# Nanobody variants against a GYD domain-containing protein

The target is a GYD domain-containing protein from Burkholderiaceae.

Target sequence: MPEFILMTRLSPEALRSPVNAEAHEERALERIARACPGVEWKHSYAMLGQYDFLDIFSAPDLQTAMRVSALMRTLGRAHSEVWPAIPRKDFHTIIAAMS

Starting nanobody (the binder, numbered sequentially along its chain): QWQLVESGGGLVQAGGSLRLSCTASGFISEFKIIGWYRQTAGNEREWVAFIISDDTIQYADSVKGRFTISRDNAKNTVYLQMNSLKPEDTAVYYCAAKLGYRSVIKHWGQGTPVTVSS

Here is the predicted structure of the unmutated complex.
């Protein structure tokens, strides 16, 4: 099943009120569980840099992955991006076929 | 710490019924998501049915209308009532639970085999 990287950036307002930010995130995650069946969370990291969180999840298709991002942007009240990803070893297969 | 024990699997004829049970060593009300996966030979485990913490229920399309998931918090048990069973339902059924909606780690039972004969 395809994997996606979700990057999330909290607003300055959210960073000043961590309890409210967690509540919005929890609400978005609950809705994702309802609206996006088949989503499986693989990894979760807090980051130093431009984005605050990196999560890796699998989903059945691109439309489902886009819905995850939209719910984070609306109910989660955070900026988010979703990037499709493949394991690096699979990329080697793609490159080998180009020779 | 967390232990999940499935029971109720077995051999049943097509069109028959089975009820699976999953009993937890702790309070099942602490899980945000609890439910069932199944695994057929040569395939990855696939989700079947889940209860989300506010009692919202999700079913895989392949089992809608035939399977019913429920829970009894007082008995720390989740049930899967399987009706109108088909040979395609033959699999090992696993109970699985997550403490958070985004939890990477699932707590798994050992599985209970179900065989549906034609």
């Amino acid at each position: 099943m395809p994997e996606f990287i979700l990057m999330t950036r909290l607003s300055p307002e959210a960073l000043r009120s961590p309890v409210n930010a967690e509540a919005h995130e929890e609400r978005a995650l609950e809705r994702i569980a309802r609206a996006c069946p088949g989503v499986e969370w693989k990894h979760s990291y807090a980051m130093l840099g431009q984005y605050d969180f990196l999560d890796i999840f699998s989903a059945p298709d691109l439309q489902t992955a886009m819905r995850v991002s939209a719910l984070m942007r609306t109910l989660g009240r955070a900026h988010s991006e979703v990037w499709p990803a493949i394991p690096r070893k699979d990329f080697h297969t793609i490159i080998a076929a180009m020779s | 710490q967390w232990q999940l024990v499935e029971s109720g699997g077995g051999l049943v004829q097509a069109g028959g019924s089975l009820r699976l049970s999953c009993t937890a060593s702790g309070f099942i009300s602490e899980f945000k998501i609890i439910g069932w996966y199944r695994q057929t030979a040569g395939n990855e485990r696939e989700w079947v049915a889940f209860i989300i913490s506010d009692d919202t229920i999700q079913y895989a399309d392949s089992v809608k209308g035939r399977f019913t998931i429920s829970r009894d918090n007082a008995k720390n048990t989740v049930y899967l009532q399987m009706n109108s069973l088909k040979p395609e339902d033959t699999a090992v059924y696993y109970c699985a639970a997550k403490l958070g909606y985004r939890s990477v780690i699932k707590h798994w039972g050992q599985g209970t085999p179900v065989t549906v004969s034609s």

Every structure here is a computed model of the complex, and every binding outcome is a prediction rather than a measurement.

## Round 1: K32->Y/D54->Y

Q: Binder K32 in CDR1 forms a salt bridge with target E26. Binder D54 in CDR2 forms one with target R34 but lies near the like-charged E30. What happens when both become tyrosine?

A: The variant is predicted to bind worse than the start, which remains the running best. No reliable pose emerges. Removing the salt bridges may outweigh any relief from repulsion, though the two swaps cannot be judged separately.

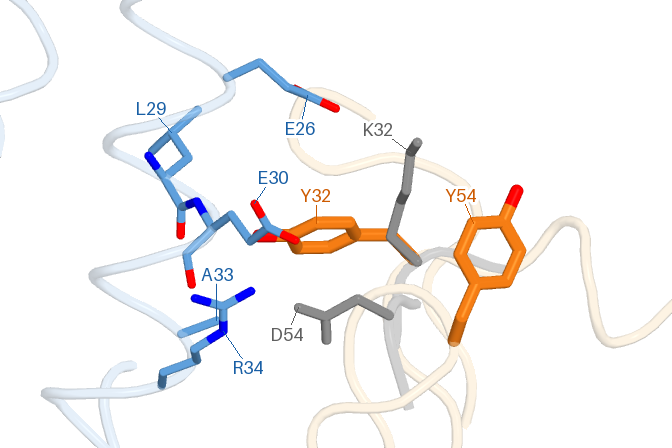
K32->Y/D54->Y is overlaid on the earlier pose, with old side chains gray, new ones orange, and target E26, L29, E30, A33 and R34 blue. Throughout, dashed lines are the polar contacts of just the one model drawn; the text goes by what most predictions agree on, which may be fewer bonds.

## Round 2: T56->Y

Q: Binder T56 in CDR2 rests against target R34. How does tyrosine compare?

A: It is predicted to bind better, and Y56 joins the running best. The ring also lies against R34, probably offering the arginine a broader surface than threonine can. Binder D54 also ceases to sit close to target E30, which may help.

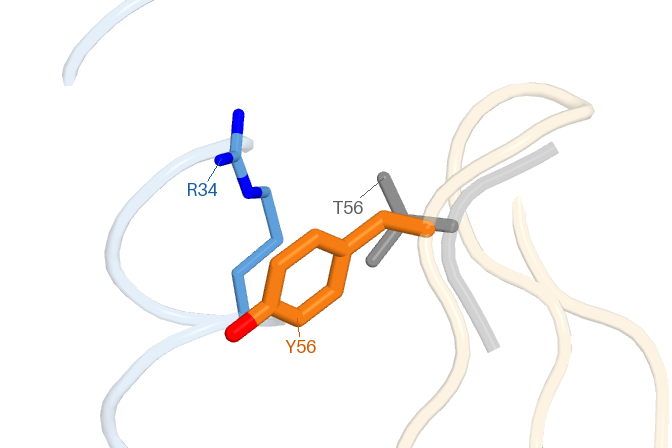
T56->Y is shown beside target R34.

## Round 3: R102->W

Q: Binder R102 in CDR3 makes salt bridges with target E25 and D55, and packs against L29, W41 and D55. What does tryptophan do here?

A: This design is predicted to bind far worse. Its placement is uncertain, but a bulky neutral ring cannot pair with acidic residues as arginine does, which is a likely cost.

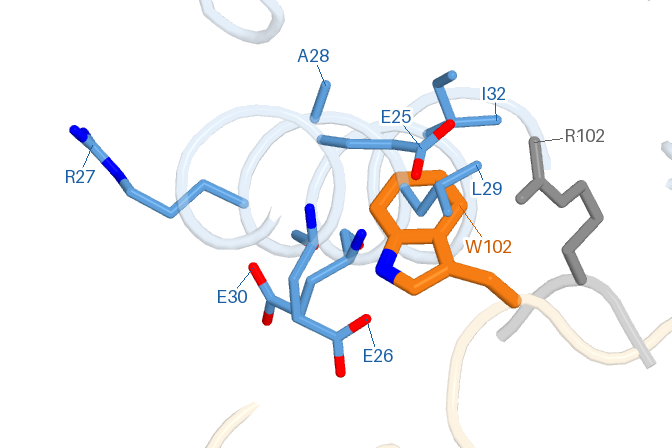
R102->W is overlaid on the earlier pose near target E25, E26, L29 and E30.

## Round 4: K32->W

Q: In the running best, binder K32 only grazes target E26. What follows from a swap to tryptophan?

A: Far worse binding is predicted, with no dependable pose. Lysine may matter through its attraction to this acidic part of the target, or through the shape of CDR1; its faint contact alone does not explain the result.

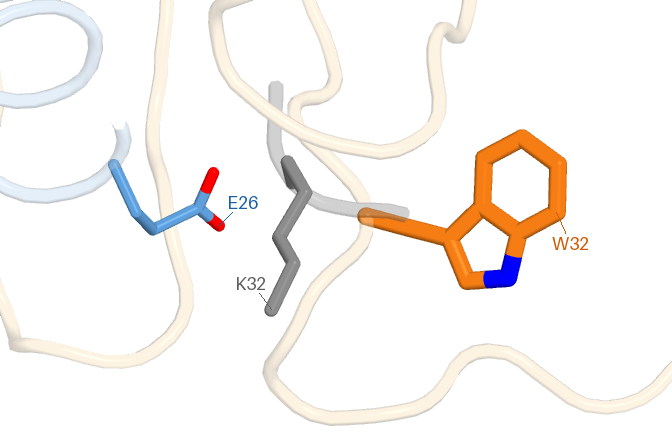
K32->W is set on the earlier pose beside target E26.

## Round 5: Y56->R

Q: Binder Y56 lies against target R34, a helix residue. How does arginine fare in its place?

A: The variant is predicted to bind far worse, so Y56 stays. The model cannot place the binder with confidence. Repulsion between the new arginine and target R34 is a plausible cause.

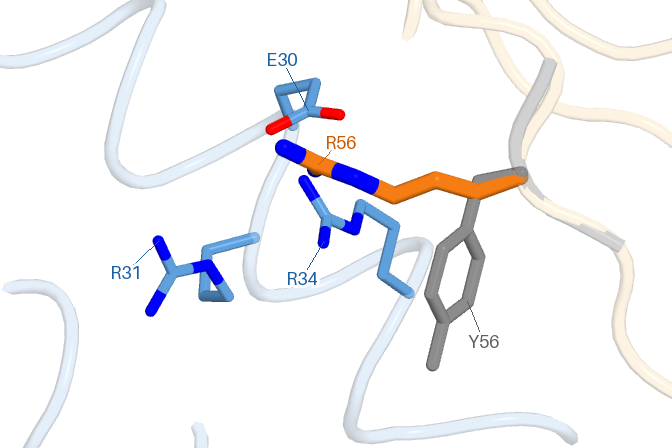
Y56->R is overlaid on the earlier pose with target E30, R31 and R34.

## Round 6: S53->G/Q58->V

Q: In CDR2, binder S53 packs against target E30, and binder Q58 hydrogen-bonds to the backbone of target R34. What if they become glycine and valine?

A: The pair is predicted to bind far better, and both swaps enter the running best. G53 hardly reaches E30, while V58 gives up the hydrogen bond and packs against target P37, as binder F50 now does too. A nonpolar cluster around this loop proline may explain the gain, although neither swap is tested alone.

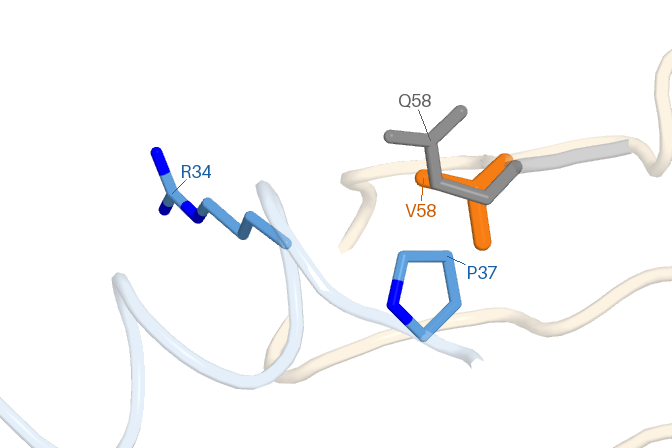
Q58->V is shown with target R34 and P37.

## Round 7: K32->N/S103->T

Q: Binder K32 brushes target E26, and binder S103 in CDR3 brushes target W41. What comes of asparagine and threonine at these positions?

A: Together they are predicted to bind far worse, leaving no trustworthy pose to inspect. Loss of the lysine's charge would fit rounds 1 and 4, but the branched threonine could also contribute.

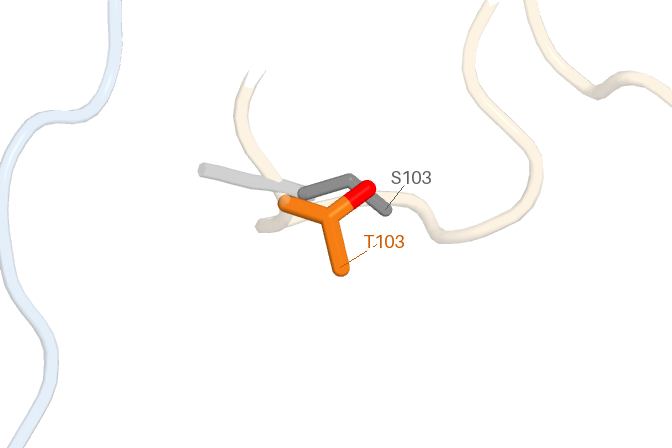
S103->T is overlaid on the earlier pose, with no target residue near enough to draw.

## Round 8: F50->Y

Q: Binder F50 in CDR2 packs against target P37. What is the effect of adding a hydroxyl to its ring?

A: Predicted binding is worse. Y50 makes only glancing contact with target P37 and E40, suggesting that the polar group disturbs the ring's fit beside the proline.

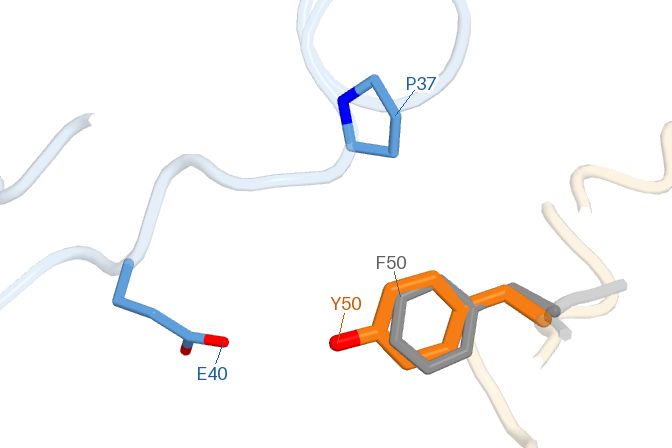
F50->Y appears with target P37 and E40.

## Round 9: I52->R

Q: Binder I52 in CDR2 sits against A33 and R34 on a target helix. How does arginine compare?

A: It is predicted to bind far worse, and its pose is unresolved. A long, charged side chain probably fits this spot less snugly than isoleucine and may be repelled by R34.

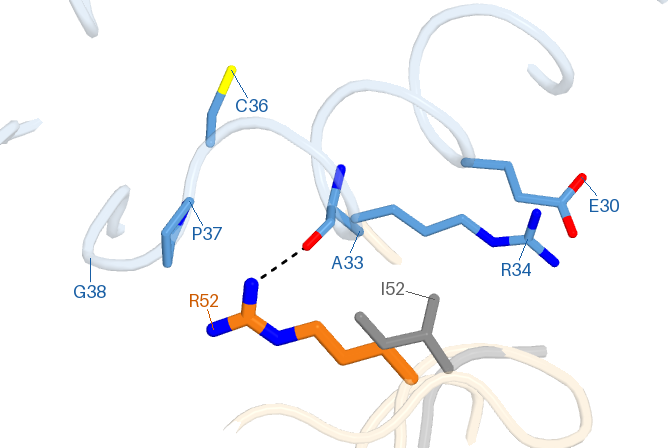
I52->R is shown near target E30, A33, R34 and P37.

## Round 10: G53->Y

Q: Binder G53 has only marginal contact with target E30. What happens with tyrosine there?

A: The prediction is far worse binding, without a credible pose. There may be no room for a ring, or CDR2 may need a backbone shape that glycine adopts more easily.

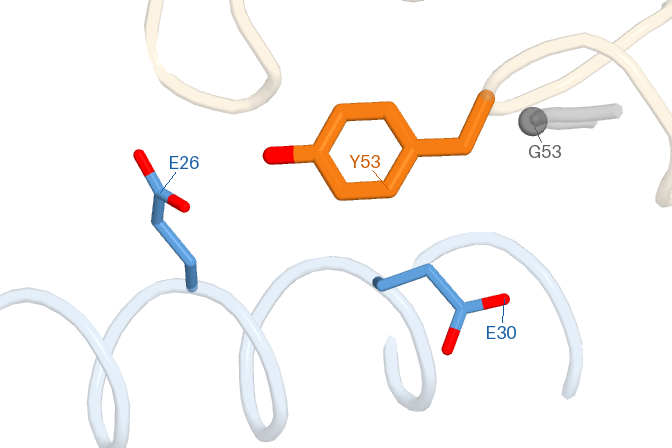
G53->Y is drawn with target E26 and E30.

## Round 11: K106->T

Q: Binder K106 in CDR3 forms a salt bridge with E40 on a target strand. What does threonine do in its place?

A: The variant is predicted to bind better and becomes the running best. T106 has no lasting contact with the target, but binder Y101 gains a backbone hydrogen bond to target W41, and binder V104 now packs against that residue too. The benefit seems indirect, perhaps because CDR3 settles more closely along the strand.

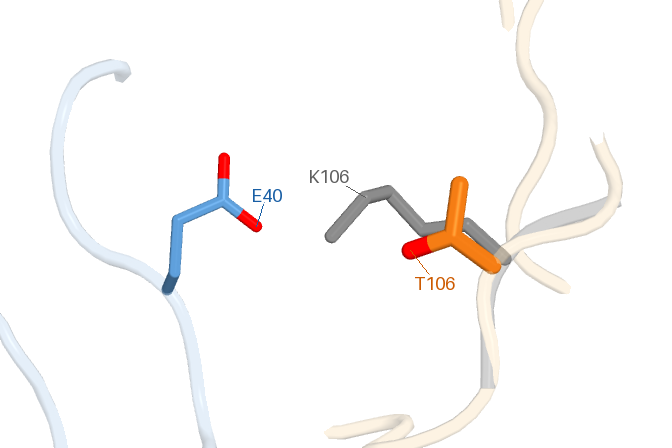
K106->T is shown with target E40.

## Round 12: R102->W

Q: With G53, V58 and T106 in place, binder R102 pairs with target E25 and D55 and lies against L29 and W41. How does tryptophan fare in this setting?

A: It is again predicted to bind far worse. W102 packs against target L29, W41, S44 and D55, but the salt bridges vanish, along with the backbone hydrogen bond from binder Y101 to W41. Packing apparently cannot make up for those polar contacts.

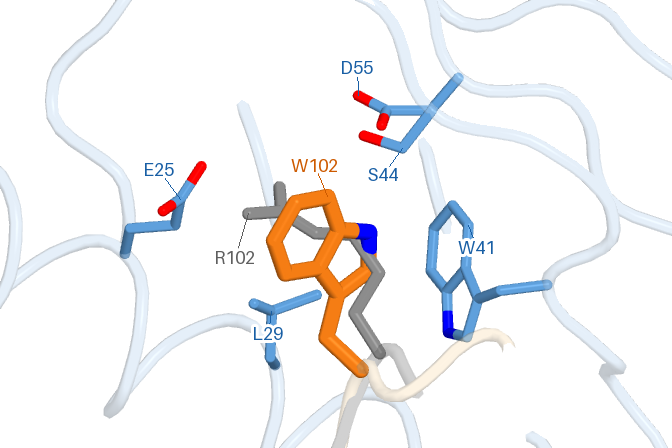
R102->W appears among target E25, L29, W41, S44 and D55.

## Round 13: F50->Y/R102->Y

Q: Binder F50 meets target P37, while binder R102 bridges target E25 and D55. What if both become tyrosine?

A: This combination is predicted to bind far worse. Y50 hydrogen-bonds to target E40, and Y102 to target S44 and D55 while also packing against L29 and W41. Binder V58 loses its contact with P37. The new bonds seem not to repay the lost charge pairing and proline packing, though each swap's share is unclear.

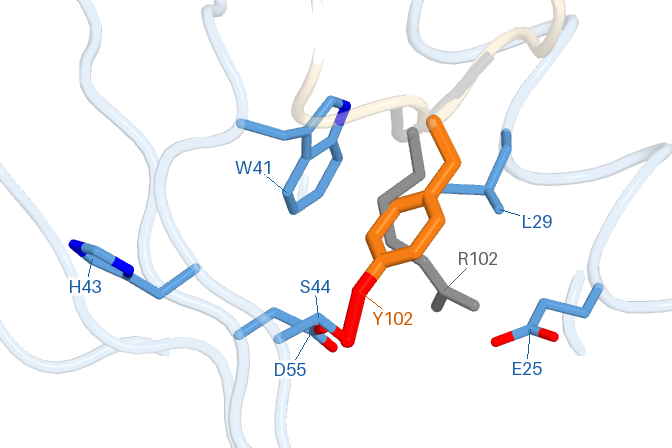
R102->Y is shown with target E25, L29, W41, H43, S44 and D55.

## Round 14: F50->H

Q: The ring of binder F50 rests on target P37. How does histidine's ring compare?

A: Histidine is predicted to bind worse. It only skims P37, probably because a smaller, more polar ring covers the proline less well.

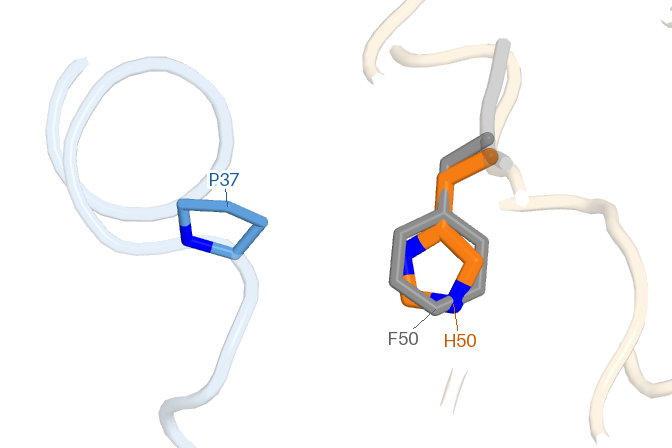
F50->H is drawn beside target P37.

## Round 15: Y56->W/Y101->K

Q: Binder Y56 contacts target R34. Binder Y101 in CDR3 lies across target E26, L29 and E30 and has a backbone hydrogen bond to W41. What do tryptophan and lysine, respectively, bring?

A: The double swap is predicted to bind far worse, and no convincing pose results. Lysine may lack the broad surface Y101 presents to the helix, despite the acidic neighbors, or tryptophan may be too large. This round cannot separate the two.

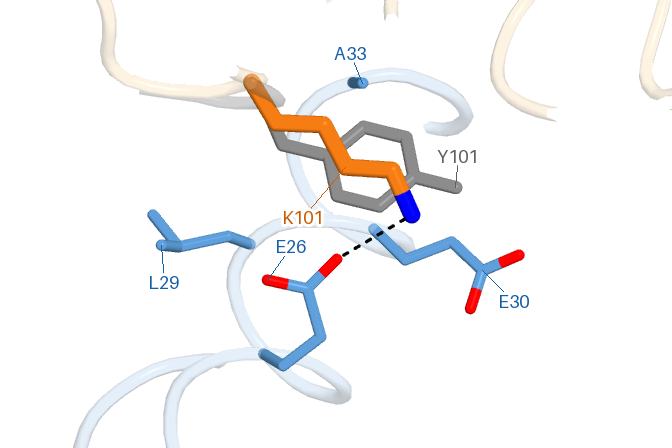
Y101->K appears with target E26, L29, E30 and A33.

## Round 16: F50->Y

Q: Binder F50 packs against target P37. What does tyrosine alone do now that the running best carries T106?

A: As in round 8, worse binding is predicted. This time Y50 hydrogen-bonds to the backbone of target G38 instead of packing against P37. Every replacement tried here loosens the proline contact, which appears to be worth more than an added hydrogen bond.

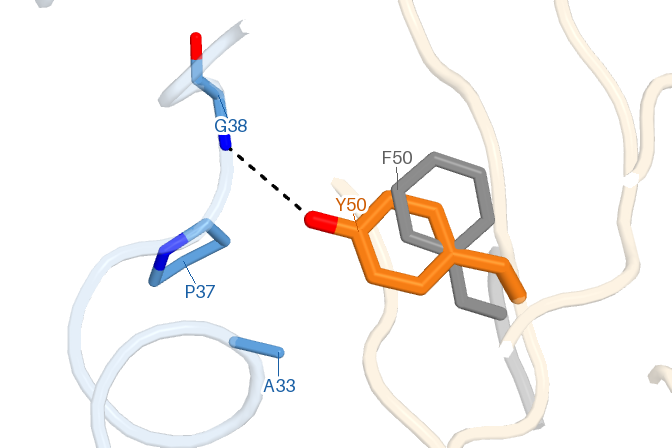
F50->Y is shown near target A33, P37 and G38.

## Round 17: I52->N

Q: Binder I52 packs against target A33 and R34. What happens with asparagine, a side chain of similar size?

A: The variant is predicted to bind far worse and cannot be placed reliably. Taken with round 9, this suggests that the position needs a nonpolar side chain, since even a neutral polar one does poorly.

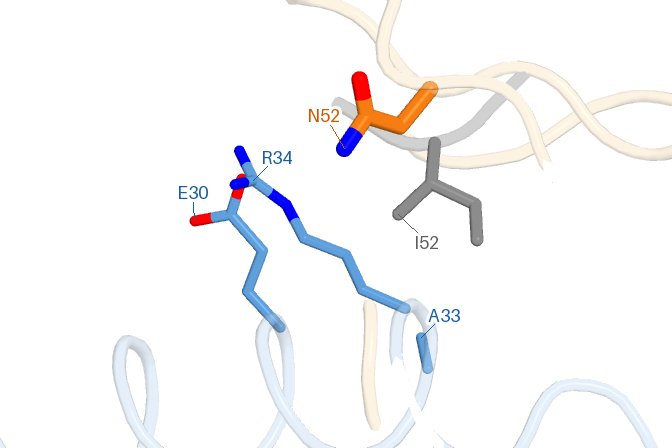
I52->N is overlaid on the earlier pose beside target E30, A33 and R34.

## Round 18: R102->Y

Q: Binder R102 pairs with target E25 and D55 and touches L29 and W41. How does tyrosine fare when binder F50 is left unchanged?

A: On its own, this swap is predicted to make binding far worse. Y102 retains only the packing against L29. Binder F50 also comes away from target P37, and binder Y101 loses its backbone hydrogen bond to W41, so the arginine may help seat the wider interface.

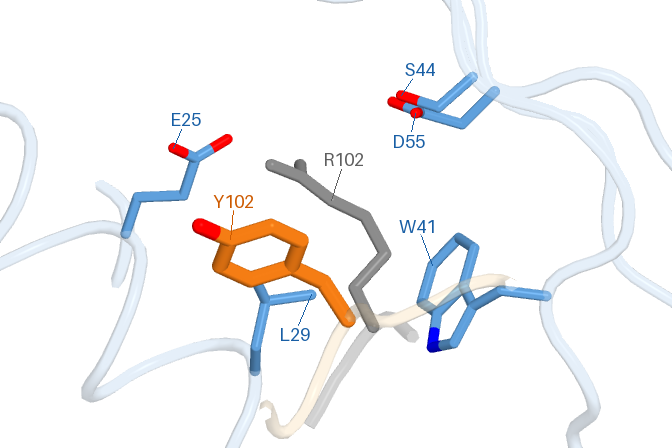
R102->Y is drawn among target E25, L29, W41, S44 and D55.

## Round 19: R102->F

Q: Binder R102 has its charged tip at target E25 and D55 and also lies against L29 and W41. What does phenylalanine do there?

A: It is predicted to bind worse, though by less than tryptophan or tyrosine. F102 packs against target L29, W41, S44 and D55. The bond between binder Y101 and W41 is lost, as is the packing of binder framework residue Y37 against target E40. Missing salt bridges are the likely cost for all three rings; the contacts do not explain phenylalanine's milder penalty.

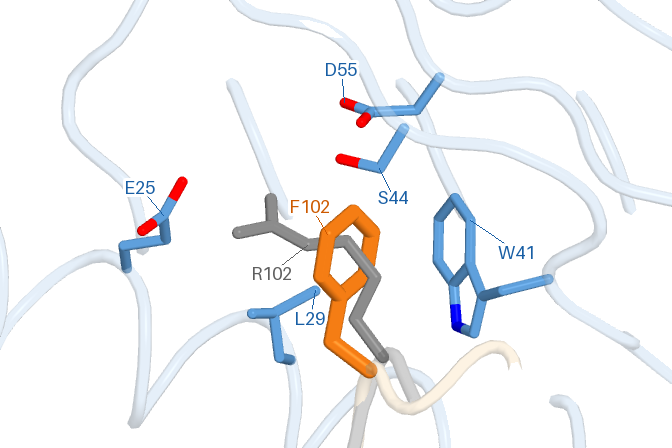
R102->F is shown with target E25, L29, W41, S44 and D55.

## The overall best: T56->Y/S53->G/Q58->V/K106->T

The running best from round 11 ranks highest and is predicted to bind far better than the start, with a confidently modeled interface.

Final sequence: QWQLVESGGGLVQAGGSLRLSCTASGFISEFKIIGWYRQTAGNEREWVAFIIGDDYIVYADSVKGRFTISRDNAKNTVYLQMNSLKPEDTAVYYCAAKLGYRSVITHWGQGTPVTVSS

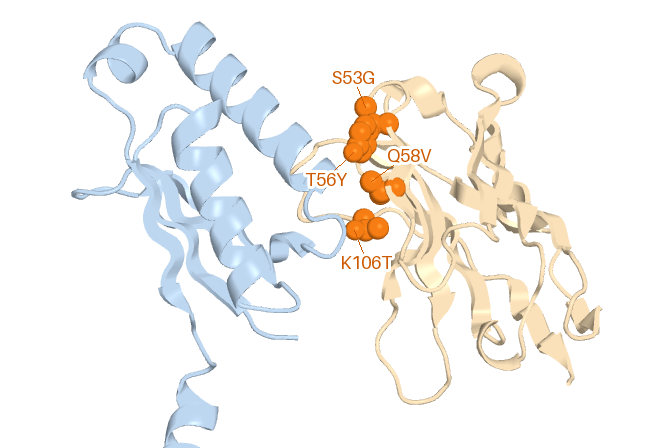
The whole final complex shows the target in pale blue and the binder in pale orange, with side chains that differ from the start as orange spheres.

## What this target wants from a binder

In CDR3, the predictions favor arginine at binder position 102, which pairs with target E25 and D55 while packing against L29 and W41. Beside it, binder Y101 covers target E26, L29 and E30, and binder V104 lies along target W41, K42 and H43. Target E40 is met by binder Y37 and K98, and threonine is preferred to lysine at binder position 106.

In CDR2, the models favor nonpolar and aromatic surfaces. Binder F50 and V58 join framework W47 around target P37, binder I52 fits against target A33 and R34, and binder Y56 offers R34 a ring. Binder position 53 is best kept small, and K32 in CDR1 appears worth retaining despite its light contact.

The predictions argue against trading binder R102 for an aromatic ring, adding polarity at positions 50 or 52, and placing a positive charge opposite target R34.